# Reshaping a minibinder against a Cardinium virulence-associated E family protein

The starting design is a helical minibinder of 88 residues that rests mainly through its third helix on the target, a virulence-associated E family protein from unclassified Candidatus Cardinium.

Target sequence: MIMLVEKRPVVETEQKLVVDQGVNKEKTIKTKEMILQRTNQVSLISHLVSGFDPVNVEGNYQSKSSSRVSIYFGKVSKKWKFKCHQTDQEGDVFALWGYCYGLDYPTQLNDILEHMNRKLSLGL

Starting design: SLKKAMKKIAKKYKKNPFVKPLVSYIMRKLKSKIDNPKKLEKLTKRFIKLLDPTIISNGVNTKPLKKIKKDLKKLLKAVKKERKKESQ

Folding the sequences together gives this model.
């Protein structure tokens, strides 16, 4: 809820124009690092789960896809991670995004990053 | 005063959209305890501690988060000083 409580920096019109075939801006390949320059892992999680505490992050939550997910901090990886115990799905916040929106991580990583950019209006 | 200190912190990050929502949330929660210095001290300590995984995990753009932690540590000192005055 907290970091970037304002989910809409109002920037993106590119999303609205994306259906126009043959007229497009050349898409730059996005990276996880580019996303994390414009937002952060906790803000990404806050978009994906209900009842989220932006300061006390670890816990079990209902995800946007209606699955319950466990969020925890990986001490070795030094990243926030999720696990869904029913499906045995797990990974980082980018994998969680894909899990919630039906995009396969890691094979659709570029689609995940583009979707994050559009949904959060990151202006990339 | 503690209210002034909280206002100063919120103002410091007003134009940084990366951290403004976090700072606003923290100051709102701390302000709700303004009349209970014991609870205010506890919550300030808790927020300082709970920021560490977020600072560690963000990787690339951690400087503003580290500054927020420093500002909370300064606020904690002010809260402790006010508690000590009241116990005398």
């Amino acid at each position: 809820m907290i970091m970037l409580v304002e989910k809409r920096p109002v920037v993106e019109t590119e999303q609205k124009l994306v259906v126009d075939q043959g007229v497009n801006k050349e898409k730059t390949i996005k990276t996880k690092e580019m996303i994390l320059q414009r937002t952060n892992q906790v803000s990404l999680i806050s978009h994906l789960v209900s009842g989220f505490d932006p300061v006390n992050v670890e816990g079990n939550y209902q995800s946007k896809s209606s699955s319950r997910v466990s969020i925890y901090f990986g001490k070795v990886s030094k990243k926030w991670k999720f696990k869904c115990h029913q499906t045995d799905q797990e990974g980082d916040v980018f994998a969680l995004w894909g899990y919630c929106y039906g995009l396969d991580y890691p094979t659709q990583l570029n689609d995940i990053l583009e979707h994050m950019n559009r949904k959060l209006s990151l202006g990339l | 005063s503690l209210k002034k200190a909280m206002k100063k912190i919120a103002k410091k990050y007003k134009k940084n959209p990366f951290v403004k929502p976090l700072v606003s949330y923290i100051m709102r929660k701390l302000k709700s305890k303004i009349d209970n210095p014991k609870k205010l001290e506890k919550l300030t300590k808790r927020f300082i501690k709970l920021l560490d995984p977020t600072i560690i995990s963000n990787g690339v753009n951690t400087k503003p988060l580290k500054k927020i932690k420093k500002d909370l540590k300064k606020l904690l000192k002010a809260v402790k000083k006010e508690r000590k005055k009241e116990s005398q």

Target residues are always labelled as such; all others are the binder's. Along helix 3, F47 and L50 meet target V55, P53 lies against target F73 and W80, and S57 hydrogen-bonds to target Q41 and W80. From helix 2, Y25 reaches target P54 and V55, while loop residues F18 and V60 meet the target's Q37–N40 stretch.

All structures and binding effects here are model predictions, not experimental findings. Each variant is built on and compared with the baseline, the best design so far.

## 1. L22→V + T54→F

L22 in helix 2 has no stable target contact, and T54 in helix 3 touches target V42. True or false: L22→V + T54→F would boost predicted affinity.

Result: False; predicted affinity goes down. The variant has no reliable modelled placement. Phenylalanine may be too bulky beside target V42, though the shorter side chain at 22 could also contribute.

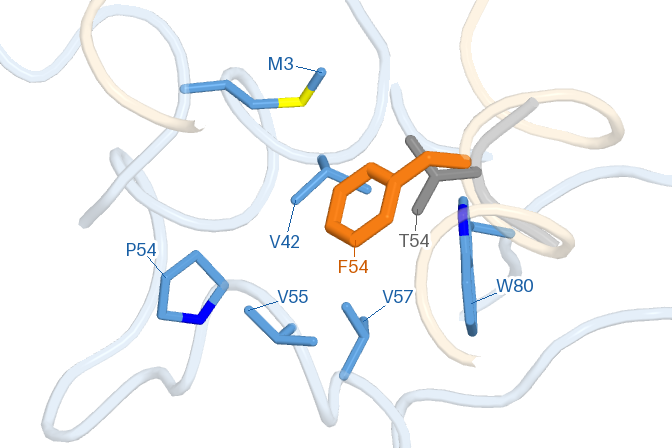
T54→F laid onto the baseline's pose, with the old side chain gray, the new one orange, and target M3, V42, P54, V55, V57 and W80 blue. These views use one predicted model apiece and draw its polar contacts as dashes; the text goes by what most predictions agree on, which may be fewer bonds.

## 2. F18→V + P53→L

F18 rests on target T39 and N40, and P53 on target F73 and W80. Would ordering F18→V + P53→L give you a better predicted binder?

Result: Yes, a far better one is predicted, and it becomes the baseline. The binder shifts: V18 touches target R38 and T39 and makes a backbone hydrogen bond to target N40, while L53 keeps both aromatic partners. L43 and R46 gain contact with target V55 as Y25 and L50 lose it. Valine may let the loop approach more closely, and leucine may suit the helix better than proline, but their contributions cannot be separated.

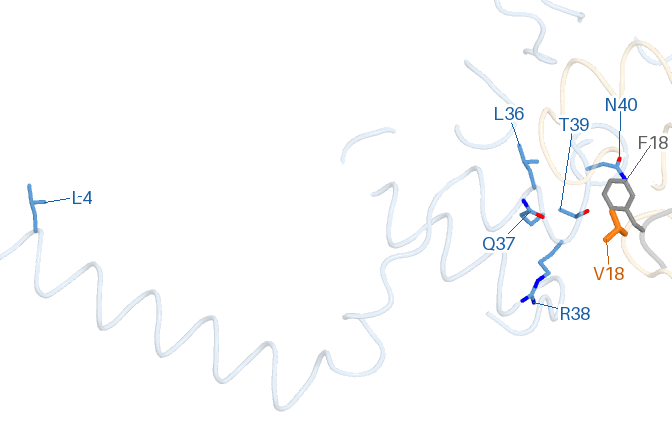
F18→V beside target L4, L36, Q37, R38, T39 and N40.

## 3. N58→G

N58 in helix 3 hydrogen-bonds to the backbone of target L36 and T39 and lies against target L36 and N40. Would you expect N58→G to destabilise the complex?

Result: Yes, it is predicted to be greatly destabilised. No dependable binding arrangement emerges. Glycine has no side-chain amide, so it probably removes an anchor to the target's backbone.

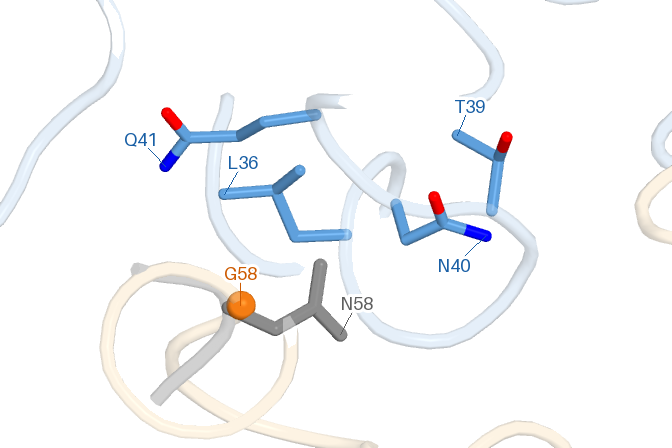
N58→G with target L36, T39, N40 and Q41.

## 4. N61→L

N61, in the loop after helix 3, touches target Q37 and hydrogen-bonds to its backbone. What does N61→L do to predicted affinity?

Result: It lowers predicted affinity sharply, leaving the binder's position uncertain. Leucine is roughly asparagine's size, but its side chain cannot hydrogen-bond, which suggests that the polar link matters here.

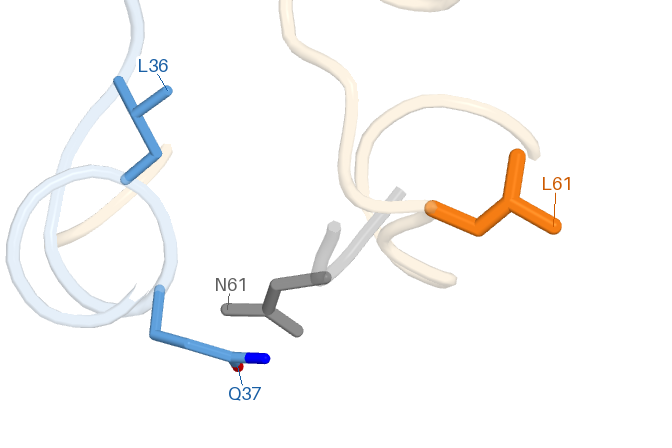
N61→L laid onto the baseline's pose, near target L36 and Q37.

## 5. L50→E

L50 in helix 3 sits against target P54. Weaker or stronger: the modelled binder with L50→E?

Result: Much weaker, by prediction, with no convincing docked structure. Placing a charged carboxylate against this nonpolar surface probably costs favorable interactions with water and returns little.

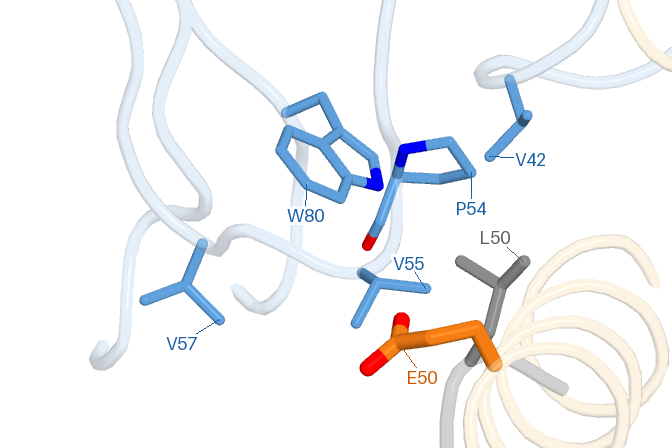
L50→E among target V42, P54, V55, V57 and W80.

## 6. V18→I + N58→S

V18 touches target R38 and T39 and bonds through its backbone to target N40; N58 bonds to the backbone of target L36 and T39. True or false: V18→I + N58→S would boost predicted affinity.

Result: False; predicted affinity falls steeply. The binder cannot be placed with confidence. Serine is probably too short to reproduce asparagine's bonds, although isoleucine may share the blame.

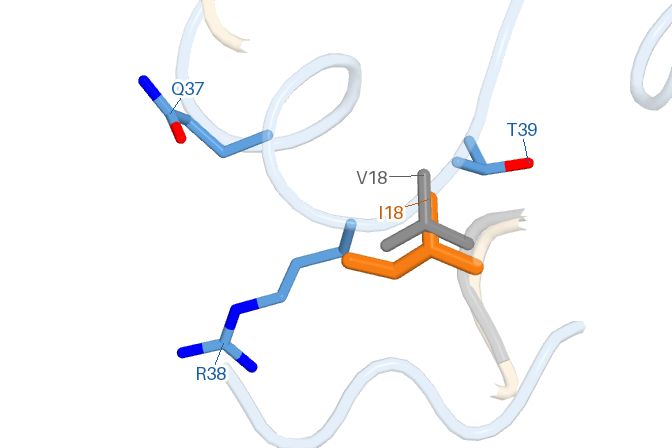
V18→I laid onto the baseline's pose, near target Q37, R38 and T39.

## 7. N58→T

N58 bridges the backbone of target L36 and T39. Would ordering N58→T give you a better predicted binder?

Result: No, a far worse one is predicted, again without a reliable placement. Glycine, serine and threonine all lack asparagine's amide, so its reach and bonding geometry seem to matter more than polarity alone.

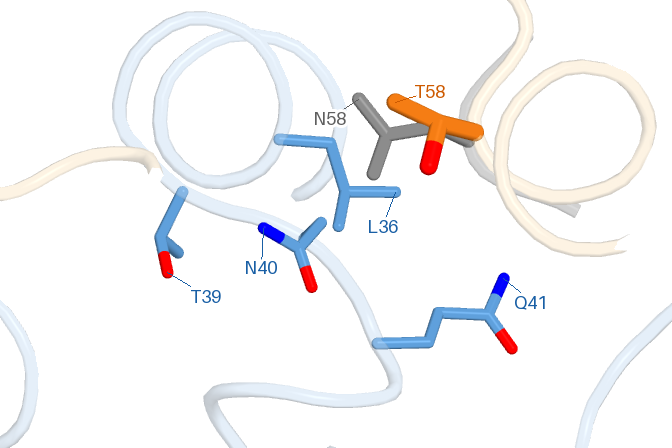
N58→T with target L36, T39, N40 and Q41.

## 8. K14→R + V18→I

K14 in helix 1 makes no lasting target contact, while V18 engages target R38, T39 and N40. Would you expect K14→R + V18→I to destabilise the complex?

Result: Yes, the modelled complex is destabilised. R14 also lacks a steady partner, and I18 only grazes target Q37 and R38, without the backbone bond to target N40. L50 gains target V42. Isoleucine's extra carbon may unseat the loop, but an effect of arginine cannot be excluded.

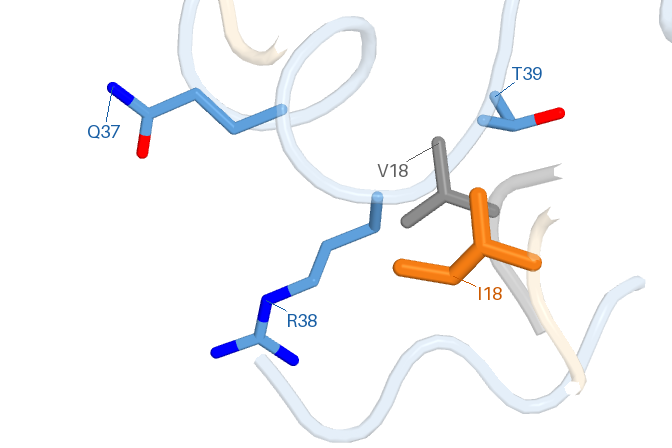
V18→I beside target Q37, R38 and T39.

## 9. V60→Y

Loop residue V60 nestles against target E33, L36 and Q37. What does V60→Y do to predicted affinity?

Result: It lowers predicted affinity greatly. Y60 keeps only target E33 and L36. Although I56 gains target F73, V18 loses its hold on target T39 and N40, and T54 leaves target V42. The large ring plausibly pushes neighbouring parts of the interface apart.

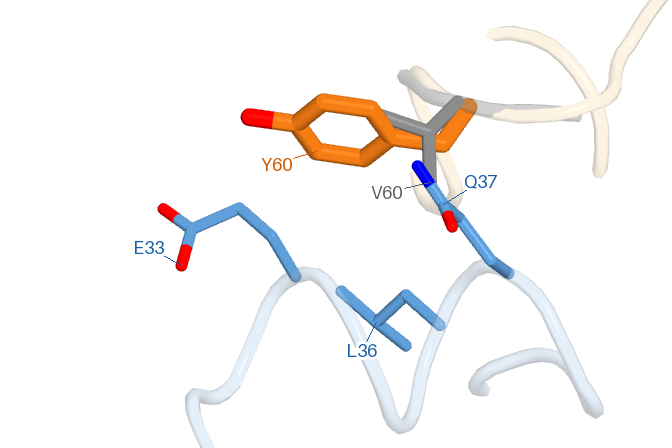
V60→Y with target E33, L36 and Q37.

## 10. L50→G

L50 supplies a nonpolar contact with target P54. Weaker or stronger: the modelled binder with L50→G?

Result: Far weaker in the prediction, with no well-defined binding position. Glycine removes the hydrophobic side chain and may also loosen helix 3. Together with the glutamate variant, this suggests that the site needs nonpolar filling.

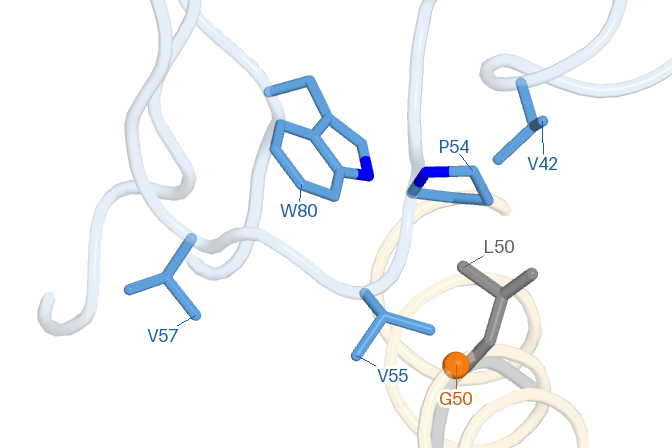
L50→G among target V42, P54, V55, V57 and W80.

## 11. R46→Y

R46 in helix 3 lies along target V55 and hydrogen-bonds to target N56. True or false: R46→Y would boost predicted affinity.

Result: False; predicted affinity drops a long way, and no trustworthy arrangement is found. Arginine combines a flexible carbon stem with a polar tip, and a rigid ring probably cannot serve both partners.

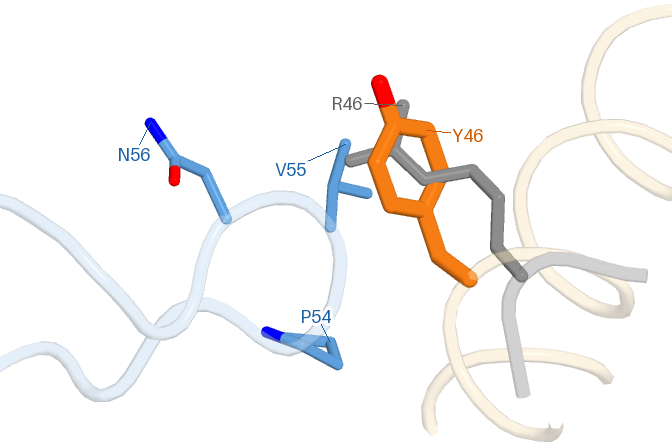
R46→Y beside target P54, V55 and N56.

## 12. V18→N

V18 contacts target R38 and T39, with a backbone bond to target N40. Would ordering V18→N give you a better predicted binder?

Result: No, a roughly equivalent one is predicted, so the baseline keeps valine. N18 retains the contact with target R38 and the bond to target N40, adding a hydrogen bond to the backbone of target Q37. L50 gains target V42. A compact residue that preserves the backbone bond may matter more here than hydrophobicity.

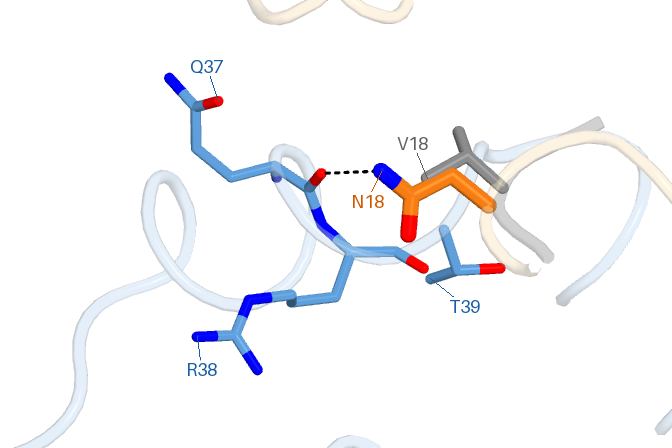
V18→N beside target Q37, R38 and T39.

## 13. T54→V

T54 in helix 3 rests against target N40 and V42. Would you expect T54→V to destabilise the complex?

Result: No, it is predicted to be greatly stabilised, and this variant becomes the baseline. V54 keeps the same partners, Y25 gains target S46 and F52, and L50 trades target P54 for target W80. Replacing a hydroxyl with a methyl preserves the branched shape and probably avoids burying a polar group against target V42, without adding phenylalanine's bulk.

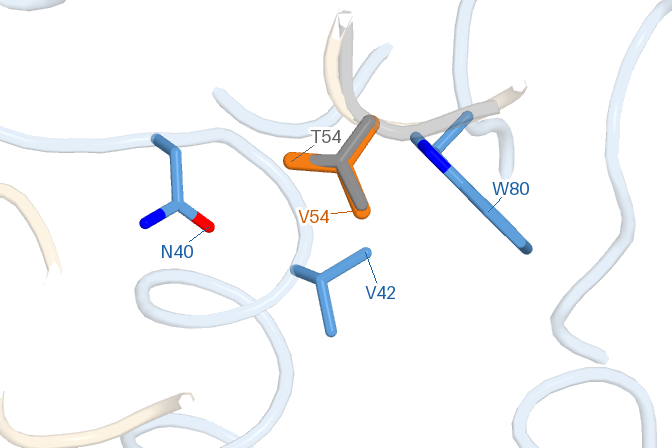
T54→V with target N40, V42 and W80.

## 14. L22→T + Y25→K

In helix 2, L22 brushes target N40, V42 and S43, while Y25 lies against target S46, F52 and P54. Weaker or stronger: the modelled binder with L22→T + Y25→K?

Result: Much weaker, by prediction, and its placement is unresolved. Lysine gives up a broad aromatic face, and threonine may support the helix less well than leucine. Either or both could be responsible.

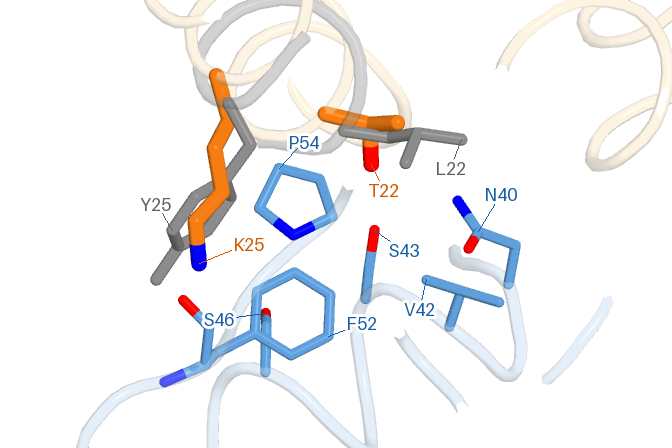
L22→T + Y25→K laid onto the baseline's pose, near target N40, V42, S43, S46, F52 and P54.

## 15. L53→K

L53 in helix 3 covers target F73 and W80. What does L53→K do to predicted affinity?

Result: It lowers predicted affinity. K53 still meets both rings, but its charge probably suits them less well. L50 gains target P54 and V55, while Y25 loses target S46 and F52 and K29 loses target V55.

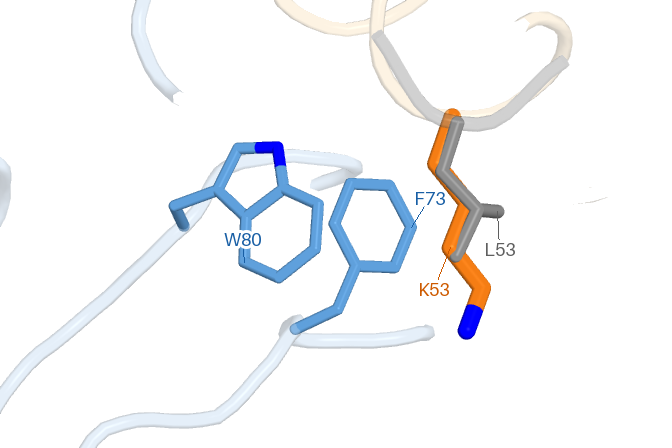
L53→K beside target F73 and W80.

## 16. K85→R

K85 in helix 4 has no persistent contact with the target. True or false: K85→R would boost predicted affinity.

Result: False; predicted affinity goes down. R85 keeps the positive charge and likewise finds no steady partner. The contacts do not explain this loss.

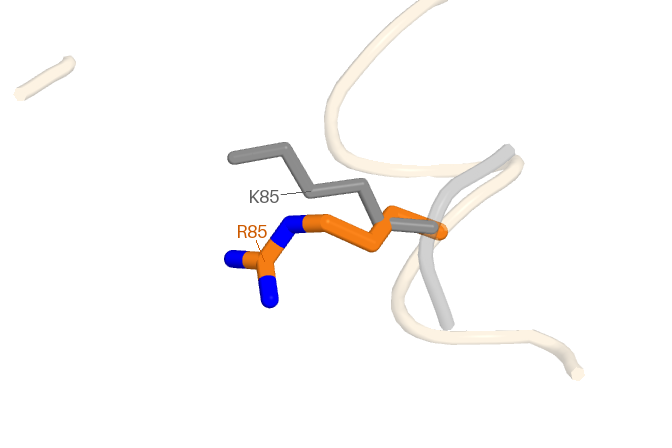
K85→R, with no target residue close enough to be drawn.

## 17. P21→T

P21 in helix 2 sits against target S43. Would ordering P21→T give you a better predicted binder?

Result: Yes, a better one is predicted, and it becomes the baseline. T21 only skims target S43 and S46. Y25 leaves target S46 and F52 to lie against target D53, hydrogen-bonding to it and to the backbone of target V55. K29 loses target V55. Removing proline's constraint may let helix 2 adjust, so the benefit could come indirectly through Y25.

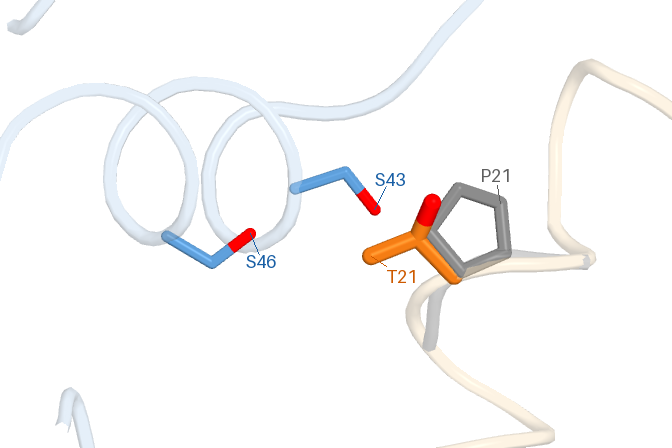
P21→T beside target S43 and S46.

## 18. L50→W

L50 now touches target P54 and W80. Would you expect L50→W to destabilise the complex?

Result: Yes, it is predicted to be strongly destabilised. W50 reaches target V42, P54, V55 and W80 and hydrogen-bonds to the backbone of target P54, and L22 settles on target V42. However, L53 loses target W80 and V54 loses target N40. The bulky indole appears to make its contacts at its neighbours' expense.

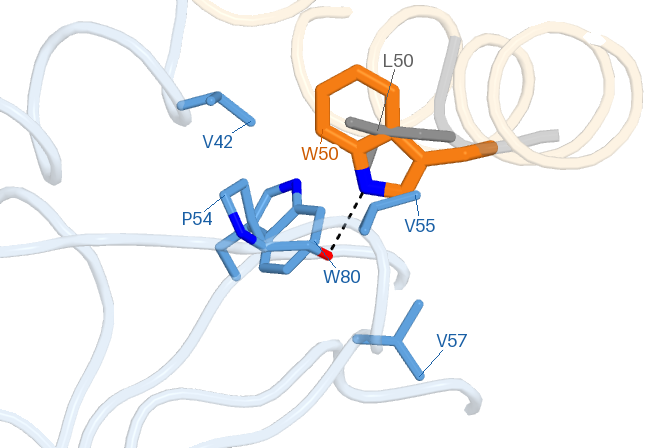
L50→W among target V42, P54, V55, V57 and W80.

## 19. L22→M

L22 makes only glancing contact with target N40, V42 and S43. What does L22→M do to predicted affinity?

Result: It lowers predicted affinity sharply. M22 has no consistent target contact, and although L43 gains target V55, Y25 loses its contact with target D53 and its backbone partner at target V55. Leucine may help position helix 2, which would also fit the poorer variants containing valine or threonine here.

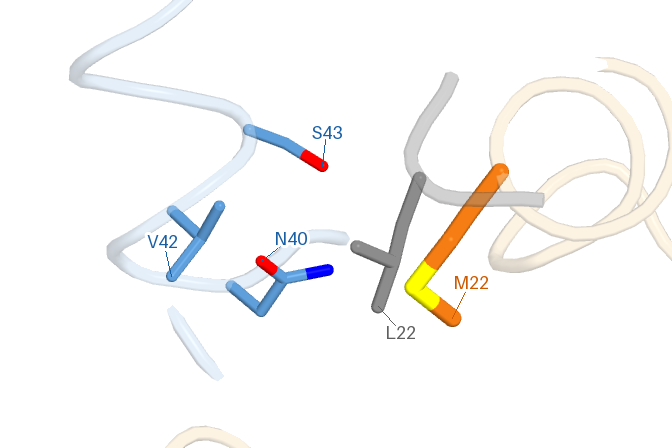
L22→M near target N40, V42 and S43.

## What this target wants from a binder

The best design carries F18→V + P21→T + P53→L + T54→V. It is predicted to bind far better than the start, with a confidently modelled interface.

Final design: SLKKAMKKIAKKYKKNPVVKTLVSYIMRKLKSKIDNPKKLEKLTKRFIKLLDLVIISNGVNTKPLKKIKKDLKKLLKAVKKERKKESQ

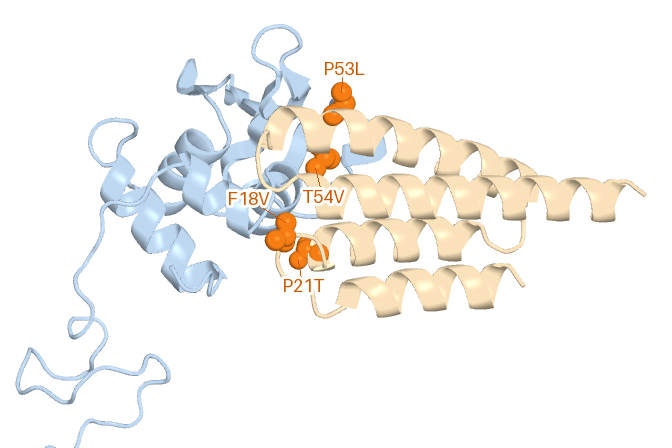
The whole final complex, with the target pale blue, the binder pale orange, and side chains that differ from the start as orange spheres.

The predictions favor moderately sized nonpolar side chains along helix 3: leucine at 50 against target P54 and W80, leucine at 53 against target V57, F73 and W80, and valine at 54 against target N40 and V42.

Around this core they favor precisely placed hydrogen bonds. Asparagines at 58 and 61 hold the backbone of the target's L36–Q41 stretch, S57 bonds to target Q41 and W80, and R46 reaches target V55 and N56. Position 18 does best with a compact residue, valine or asparagine, that keeps the backbone bond to target N40. On helix 2, Y25 hydrogen-bonds to target D53 and K29 forms a salt bridge with it, apparently helped by threonine at 21 and leucine at 22.

The predictions argue against charge at 50 or 53, glycine at 50, large rings at 46, 50 or 60 (and possibly 54), and replacing L22, N58 or N61. They favor side chains that fit while leaving their neighbours' key contacts intact.